# Reading a nanobody interface with a RidA family protein, swap by swap

The target was a RidA family protein from Actinomycetes.

Target sequence: MSTWKAFRPDGIPHPFALTLSNEETMFVSGLGGHDDEGNISESPLEQARQALRKMQAHLEREGFSLDEIVWFHPYTTDISYAFEMDEALREAFGDNPPACGSMLAGVQLADPRMKIEFEAVAVKGATRVRVK

Starting nanobody, numbered sequentially along the chain: EVQLVESGGGLVQPGGSLTLSCAASGFTFNIILFAWYRQAPGKKRELVAGILDDGRAHYMDSVKGRFTISRDNAKNSVYLQMNSLRAEDTAVYYCAAYSPSGGVLSWGSIYWGQGTLVTVSS

Structure prediction before any mutation:
């Protein structure tokens, strides 16, 4: 029987967790471009950058890293934002992005200001190697 | 066999113009996204412009107002009109097509051409 650590925003009981992890695996609920005060840029590029900065911070809090992401789902409200999303992903992952998952475009996100949202699964000690 | 073939590169003086072409063949599905990338010697490959099948275009800041991307869906072709060329535009230009059939991030589903050289003499 495995025990999972659930992280929830302080002072607000929620039926779901922002992250859920054990020693081996970490799930990160969808992250948008909001800052700590709830502000969000109009720029899809800056939204993607902020979401990835928050992703990295949550992973590191639990002893994981961006390089340990094995499953990655980007969501966007408009497929044309894929270009800005690609730029942010290259900044964060270099030439070795997480390659397992799906991108969904044309969706409605929970906050109407959101253009980009990312969710991910990380596995401790995972290495991604491109096989030729 | 899937192929992307670029043409139209060459030597041009600063301030000059070139039109790059890329023809896609062997694809059995609609290409949603075409893009042009470039790579100068010793630098990383960078996005120049992209275009959706409905004609919406995206440009990196350094080329806005000088370059125009367009596509002909019937011919499965994409074009890059390059005006007001500068020495820093010298690079090998690559055509890219993104496959929607992968169901995953386009990074592992990008098809590349072999490139066409653009040289802007100073």
């Amino acid at each position: 029987m495995s025990t999972w650590k659930a992280f929830r925003p302080d002072g607000i009981p929620h039926p779901f967790a922002l992250t859920l992890s054990n020693e081996e695996t970490m799930f990160v609920s969808g992250l948008g471009g909001h800052d700590d005060e709830g502000n969000i840029s109009e720029s899809p590029l800056e939204q993607a950058r902020q979401a990835l900065r928050k992703m990295q911070a949550h992973l590191e809090r639990e002893g994981f890293s961006l390089d340990e992401i094995v499953w990655f789902h980007p969501y966007t409200t408009d497929i044309s934002y894929a270009f800005e999303m690609d730029e942010a992903l290259r900044e964060a992952f270099g030439d070795n992005p997480p390659a397992c998952g799906s991108m969904l475009a044309g969706v409605q996100l929970a906050d109407p200001r959101m253009k980009i949202e990312f969710e991910a699964v990380a596995v401790k000690g995972a290495t991604r190697v491109r096989v030729k | 066999e899937v192929q992307l073939v670029e043409s139209g590169g060459g030597l041009v003086q600063p301030g000059g113009s070139l039109t790059l072409s890329c023809a896609a063949s062997g694809f059995t599905f609609n290409i949603i996204l075409f893009a042009w990338y470039r790579q100068a010697p010793g630098k990383k490959r960078e996005l120049v412009a992209g275009i959706l099948d409905d004609g919406r275009a995206h440009y990196m800041d350094s080329v806005k107002g000088r370059f125009t991307i367009s596509r002909d869906n019937a011919k499965n072709s994409v074009y890059l009109q390059m005006n007001s060329l500068r020495a820093e535009d010298t690079a090998v230009y690559y055509c890219a097509a993104y496959s929607p059939s992968g169901g995953v991030l386009s990074w592992g589903s990008i098809y590349w051409g072999q490139g066409t050289l653009v040289t802007v003499s100073s």

Every structure and binding outcome here was a computed prediction, with no experimental measurement behind it.

## W to A at position 107

The first variant cut a large aromatic side chain in the nanobody's CDR3 down to a methyl group. The starting design, our current lead, had no reliable placement on the target, so W107 had no assignable partners. Predicted affinity decreased. The variant could not be placed either, leaving no contacts to explain the drop.

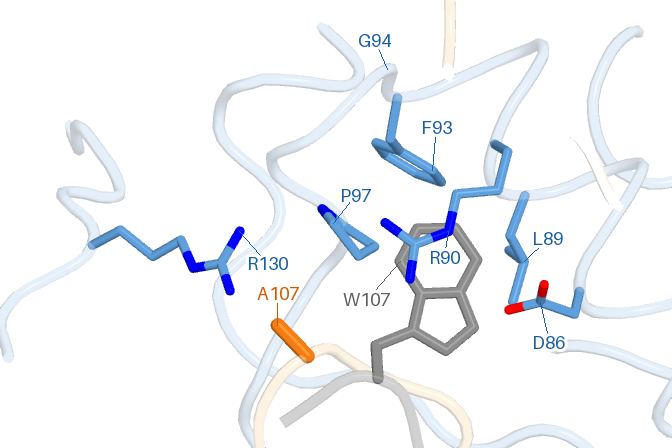
W to A at position 107 is shown near target D86, R90 and P97, with the old side chain gray, the new one orange and target residues blue. These views use one predicted model apiece and draw its polar contacts as dashes; only those that persist from model to model count as bonds in the text.

## G to I at position 50 and Y to H at position 98

These swaps added a branched side chain in CDR2 and put a smaller ring in CDR3, at positions whose contacts were unknown. The variant was inferior by the score. Its pose remained uncertain, and the two effects could not be separated.

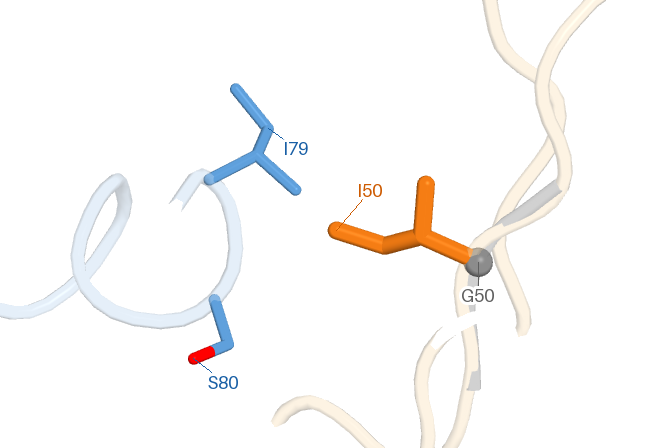
G to I at position 50 appears beside target I79 and S80, with the old binder laid onto the new pose.

## R to F at position 56

Here a charged CDR2 residue with no established partner became aromatic. This variant was predicted to bind more weakly. Losing the charge may have mattered, but there was no dependable structure to check.

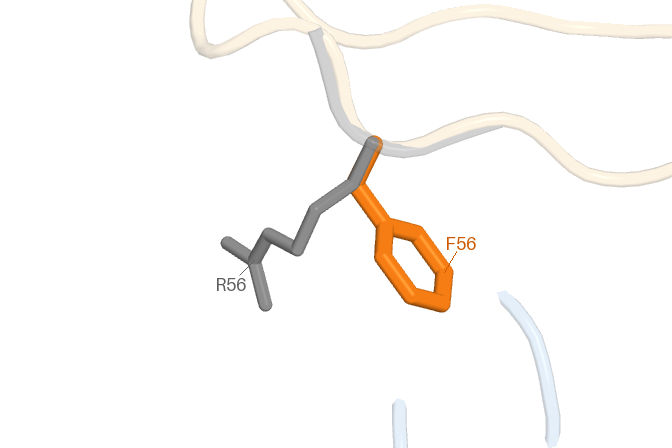
R to F at position 56 is shown with the old binder laid onto the new pose and no target residue close enough to draw.

## R to K at position 56 and L to D at position 105

This pair preserved the CDR2 charge and made a hydrophobic CDR3 residue acidic; neither old side chain had known contacts. Predicted affinity was lower than the current lead's. With the pose unresolved, neither swap could be singled out.

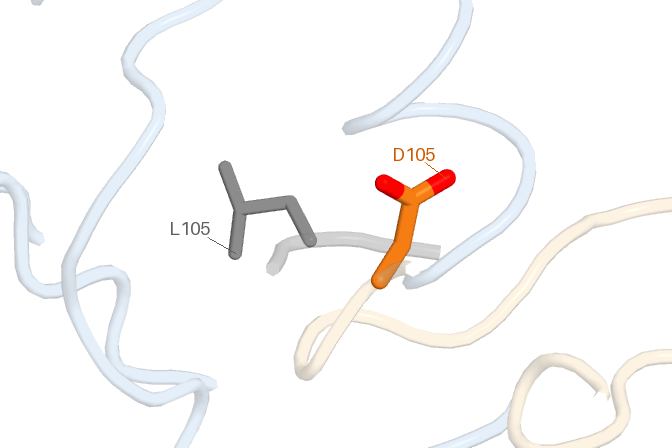
L to D at position 105 is shown with the old binder superimposed on the new pose and no target residue within drawing range.

## R to G at position 56

Next, the binder's R56, its partners still unknown, lost its side chain altogether. The result was expected to be a weaker binder. Glycine removes charge and adds flexibility, and either might have contributed, though no trustworthy pose emerged.

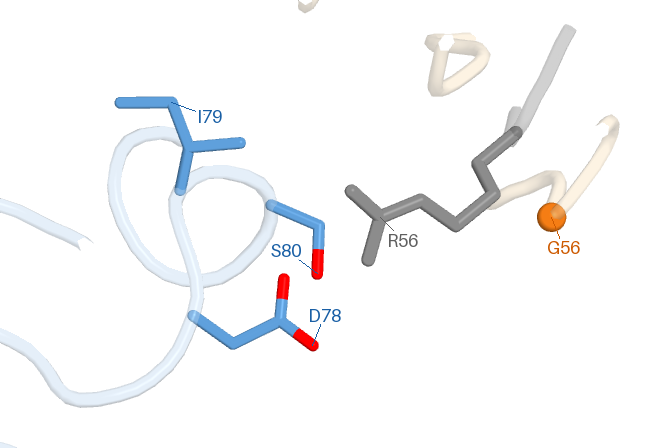
R to G at position 56 is drawn with target D78, I79 and S80.

## L to Y at position 52

Another CDR2 residue without defined contacts, L52, gave way to a larger aromatic side chain. Predicted affinity decreased. The variant's placement was also doubtful, so crowding was only a possible explanation.

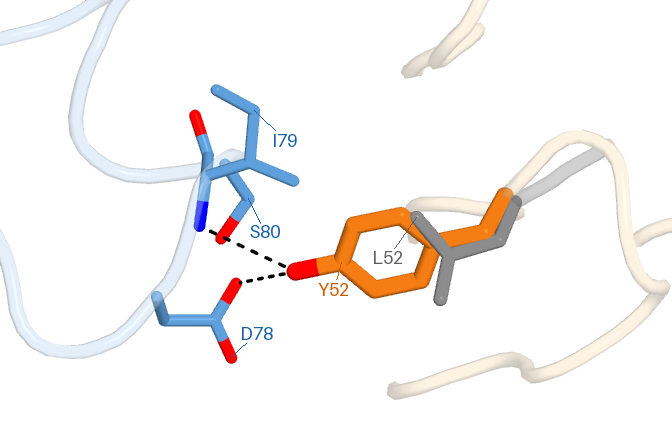
L to Y at position 52 appears near target D78, I79 and S80, with the old binder laid onto the new pose.

## L to H at position 52 and R to Y at position 56

Both CDR2 positions, still without assigned partners, received polar rings. The combination was inferior by the score and offered no reliable contacts to interpret. The starting design remained the current lead.

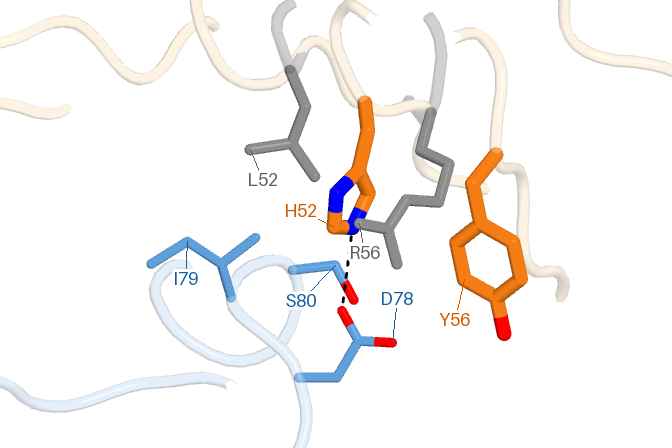
L to H at position 52 and R to Y at position 56 are shown with target D78, I79 and S80.

## F to M at position 34 and L to V at position 52

This variant exchanged a CDR1 ring for a flexible chain and shortened the CDR2 leucine by one carbon. Neither old residue had an identifiable partner. Predicted affinity increased, and both swaps were carried forward in the current lead.

Now there was a pose to read. The binder's V52 rested against target I79 and S80, while its M34 only grazed target F83. A compact hydrophobic side chain plausibly fitted the start of that helix better, although this variant alone could not apportion the credit.

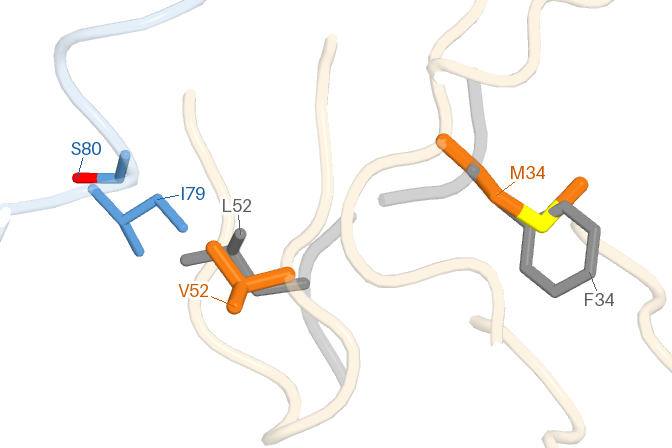
L to V at position 52 and F to M at position 34 are drawn with target I79 and S80.

## R to K at position 56

In the current lead, R56 formed a salt bridge with target D78. With lysine there, predicted affinity was essentially unchanged, and arginine stayed. The binder's K56 kept the bridge and also leaned on target S80, suggesting that either positive side chain served in this pose.

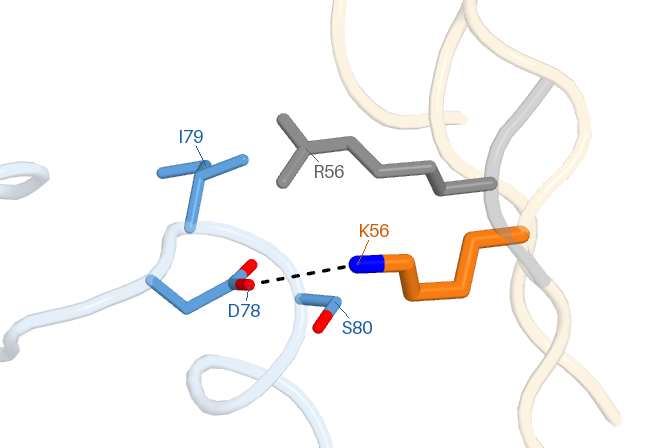
R to K at position 56 appears alongside target D78, I79 and S80.

## L to T at position 33 and L to M at position 105

Before these swaps, L33 in CDR1 lay against target I79 and F83, and L105 in CDR3 against target M103. The variant was predicted to bind more weakly.

The pose shifted: T33 retained only target F83, while M105 reached target D86, L89, R90 and P97. The binder gained contacts through V52, V104 and S106, but lost Y37's hydrogen bond to target D86, R56's bridge to target D78 and V52's contact with target S80. The gains apparently did not repay the losses, whichever swap was responsible.

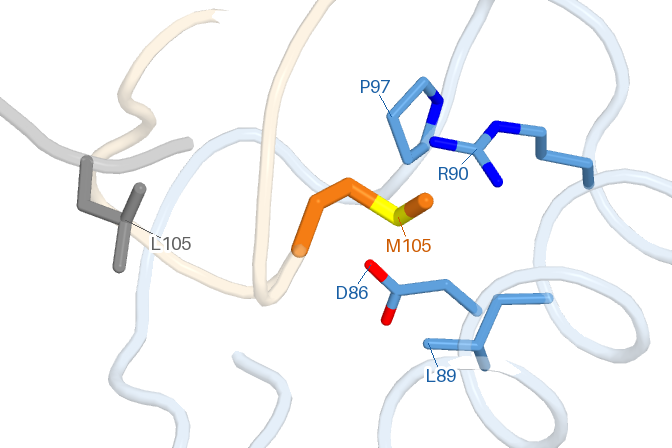
L to M at position 105 is shown among target D86, L89, R90 and P97, with the old binder laid onto the new pose.

## A to M at position 35 and R to Y at position 56

The small A35 in CDR1 lightly brushed target F83, and the binder's R56 paired with target D78. With both replaced, predicted affinity was far lower. The nanobody no longer had a credible placement. Methionine may have crowded the interface, and tyrosine could not supply a salt bridge, but their shares were unknown.

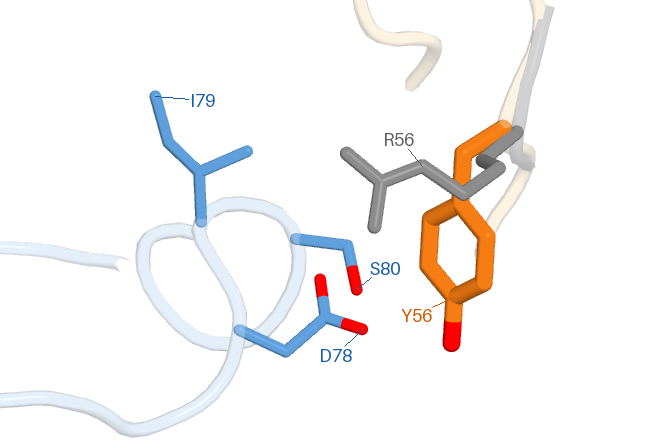
R to Y at position 56 appears near target D78, I79 and S80, with the variant laid onto the earlier design's pose.

## Y to L at position 98

Y98 in CDR3 contacted target F83 and D86, hydrogen bonding to the latter. The leucine variant was expected to be a weaker binder.

L98 made only glancing contact with target I79, A82 and M103, although the binder's L105 gained a backbone-to-backbone hydrogen bond with that methionine. Leucine lacks both the ring and the hydroxyl, so lost packing and the lost bond to target D86 probably explained the decline.

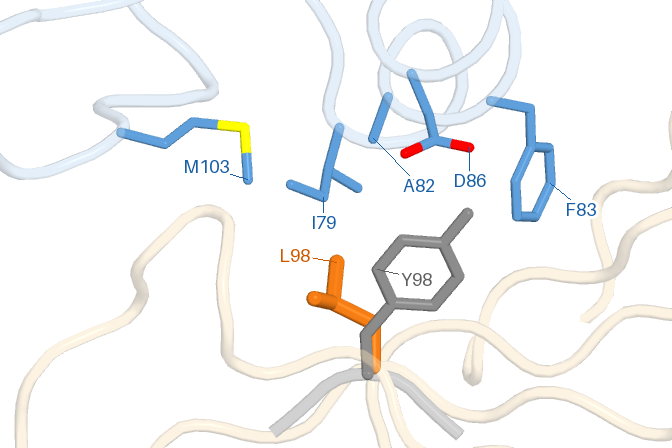
Y to L at position 98 is drawn with target I79, A82, F83, D86 and M103.

## V to L at position 52 and R to K at position 56

The binder's V52 sat against target I79 and S80, and its R56 bridged to target D78. After these two conservative swaps, predicted affinity decreased sharply, and the pose became unreliable.

Because lysine alone had made little difference, the comparison pointed to leucine at position 52. That site seemingly had room for valine and little more, and keeping the binder's M34 was not enough to hold the pose.

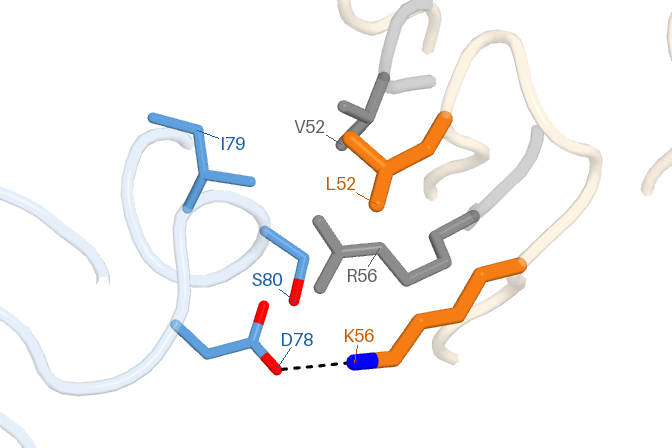
V to L at position 52 and R to K at position 56 are shown beside target D78, I79 and S80.

## L to F at position 105 and G to Q at position 108

Both swaps enlarged CDR3 residues: L105, which contacted target M103, and G108, which skimmed target R130. The variant was about level by the score, and neither swap was kept.

F105 only brushed target M103, Q108 found no steady partner, and the binder's Y37 lost its hydrogen bond to target D86. The added bulk seemed tolerated without being put to use.

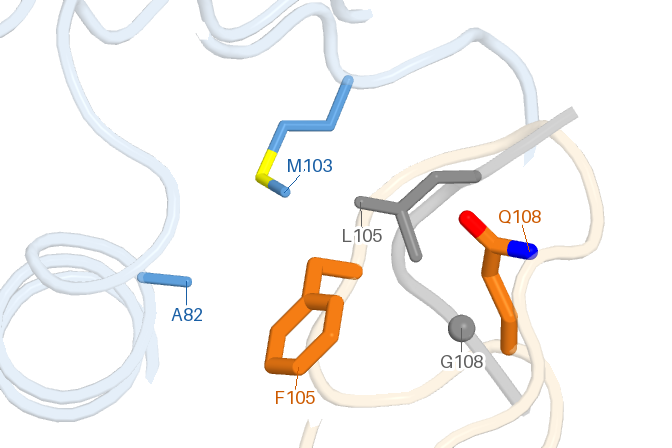
L to F at position 105 and G to Q at position 108 appear with target A82 and M103, the old binder laid onto the new pose.

## H to T at position 58 and I to R at position 110

H58 in CDR2 lay against target F83 and E84 and hydrogen bonded to the glutamate, while I110 in CDR3 scarcely reached target D86 and R90. The variant was predicted to bind more tightly and became the current lead.

In a shifted pose, T58 still contacted target F83 and E84 and hydrogen bonded to the backbone of target S80. R110 formed a salt bridge with target D86. Elsewhere, the binder's R45 gained a backbone hydrogen bond to target R90, and its L47 and V104 met target E87 and A82, respectively. A positive charge plausibly suited this acidic helix, but neither swap was tested alone.

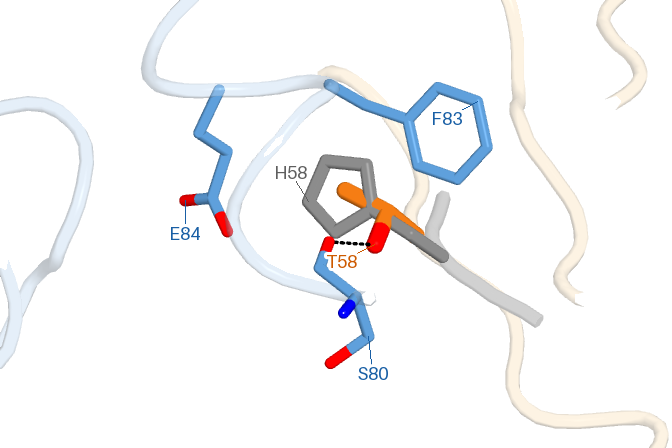
H to T at position 58 is shown with target S80, F83 and E84.

## L to Y at position 33

The binder's L33 rested on the hydrophobic target pair I79 and F83. With tyrosine in its place, predicted affinity was higher, and this variant took over as the current lead.

Y33 touched the same pair, perhaps covering it more fully with its broad ring. The pose moved again: Y37 gained a hydrogen bond to target E87, R56 settled against target I79, and T58 against target S80. The R56 salt bridge disappeared, as did the hydrogen bonds from R45 to target R90 and from T58 to the target S80 backbone. Better packing may have outweighed those polar losses.

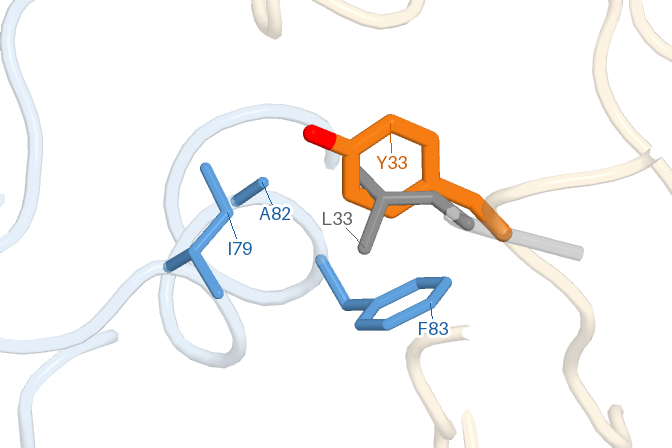
L to Y at position 33 appears beside target I79, A82 and F83.

## Y to S at position 98 and S to E at position 106

In CDR3, Y98 now pressed against target F83, and S106 made a backbone hydrogen bond to target D86. The double swap was far inferior by the score.

No dependable pose remained. Serine removed a ring whose replacement had already proved costly, and glutamate put a negative charge near a target aspartate. Either change, or both, could have unsettled the interface.

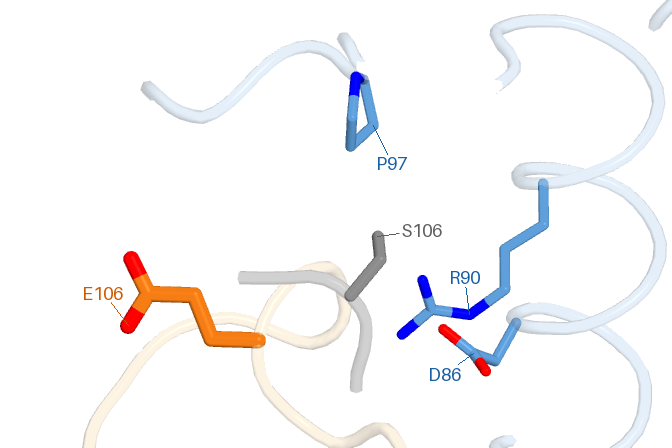
S to E at position 106 is drawn with target D86, R90 and P97.

## T to N at position 58

The binder's T58 nestled among target S80, F83 and E84, with a hydrogen bond to the glutamate. The asparagine variant was expected to be a much weaker binder, so threonine stayed.

N58 engaged only target S80, through packing and hydrogen bonds that included one to its backbone. The binder's W107 gained target P97, but its R56 lost target I79 and its M60 lost target E84. Extra bonds to one serine apparently could not replace threonine's broader fit along the helix.

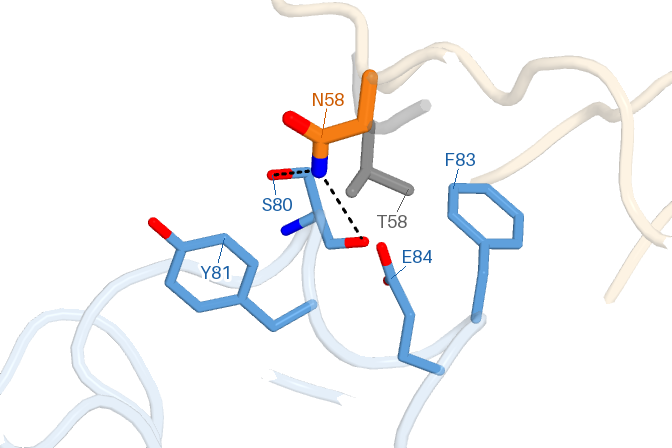
T to N at position 58 is shown near target S80, Y81, F83 and E84.

## The swaps taken together

The best design overall carried L to Y at position 33, F to M at position 34, L to V at position 52, H to T at position 58 and I to R at position 110. Its predicted affinity was far higher than the starting design's, although its modelled interface was only moderately confident.

Final sequence: EVQLVESGGGLVQPGGSLTLSCAASGFTFNIIYMAWYRQAPGKKRELVAGIVDDGRATYMDSVKGRFTISRDNAKNSVYLQMNSLRAEDTAVYYCAAYSPSGGVLSWGSRYWGQGTLVTVSS

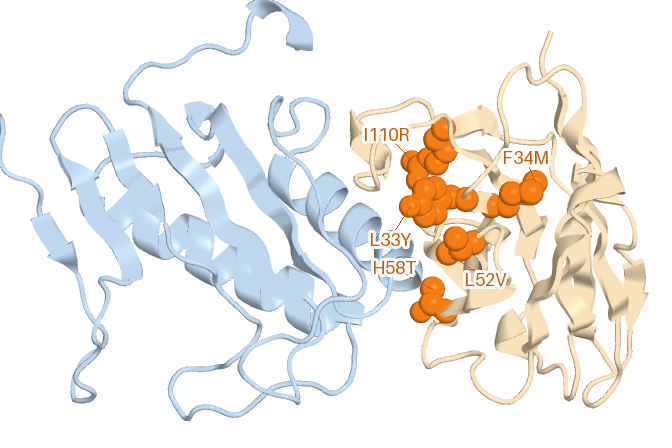
The whole final complex is shown with the target pale blue, the binder pale orange and the side chains that differ from the start as orange spheres.

## What this target wanted from a binder

The predictions favored covering the target helix from I79 to R90 with matching chemistry. Target F83 was the hydrophobic center, surrounded by the binder's Y33, A35, L47, T58, Y98 and L105. Tyrosine was preferred to leucine at both 33 and 98. Compact, branched residues suited CDR2: valine at 52 against target I79 and S80, and threonine at 58, hydrogen bonding to target E84.

Farther along, the acidic target residues D86 and E87 took polar partners: the binder's Y37, the backbone of its S106, and its R110, which bridged both despite lying near the like charge of target R90. Beyond the helix, the binder's V104 met target P74 and M103, and its large W107 lay along the target loop at P98 and C100 to S102.

The predictions argued against larger residues at binder position 52, asparagine at 58, and removing the rings at 98 or 107. A positive residue at 56 remained the safer choice, even though its salt bridge did not persist. Bulk at 35 and acidic residues at 105 or 106 also looked unfavorable, but that evidence came only from paired swaps.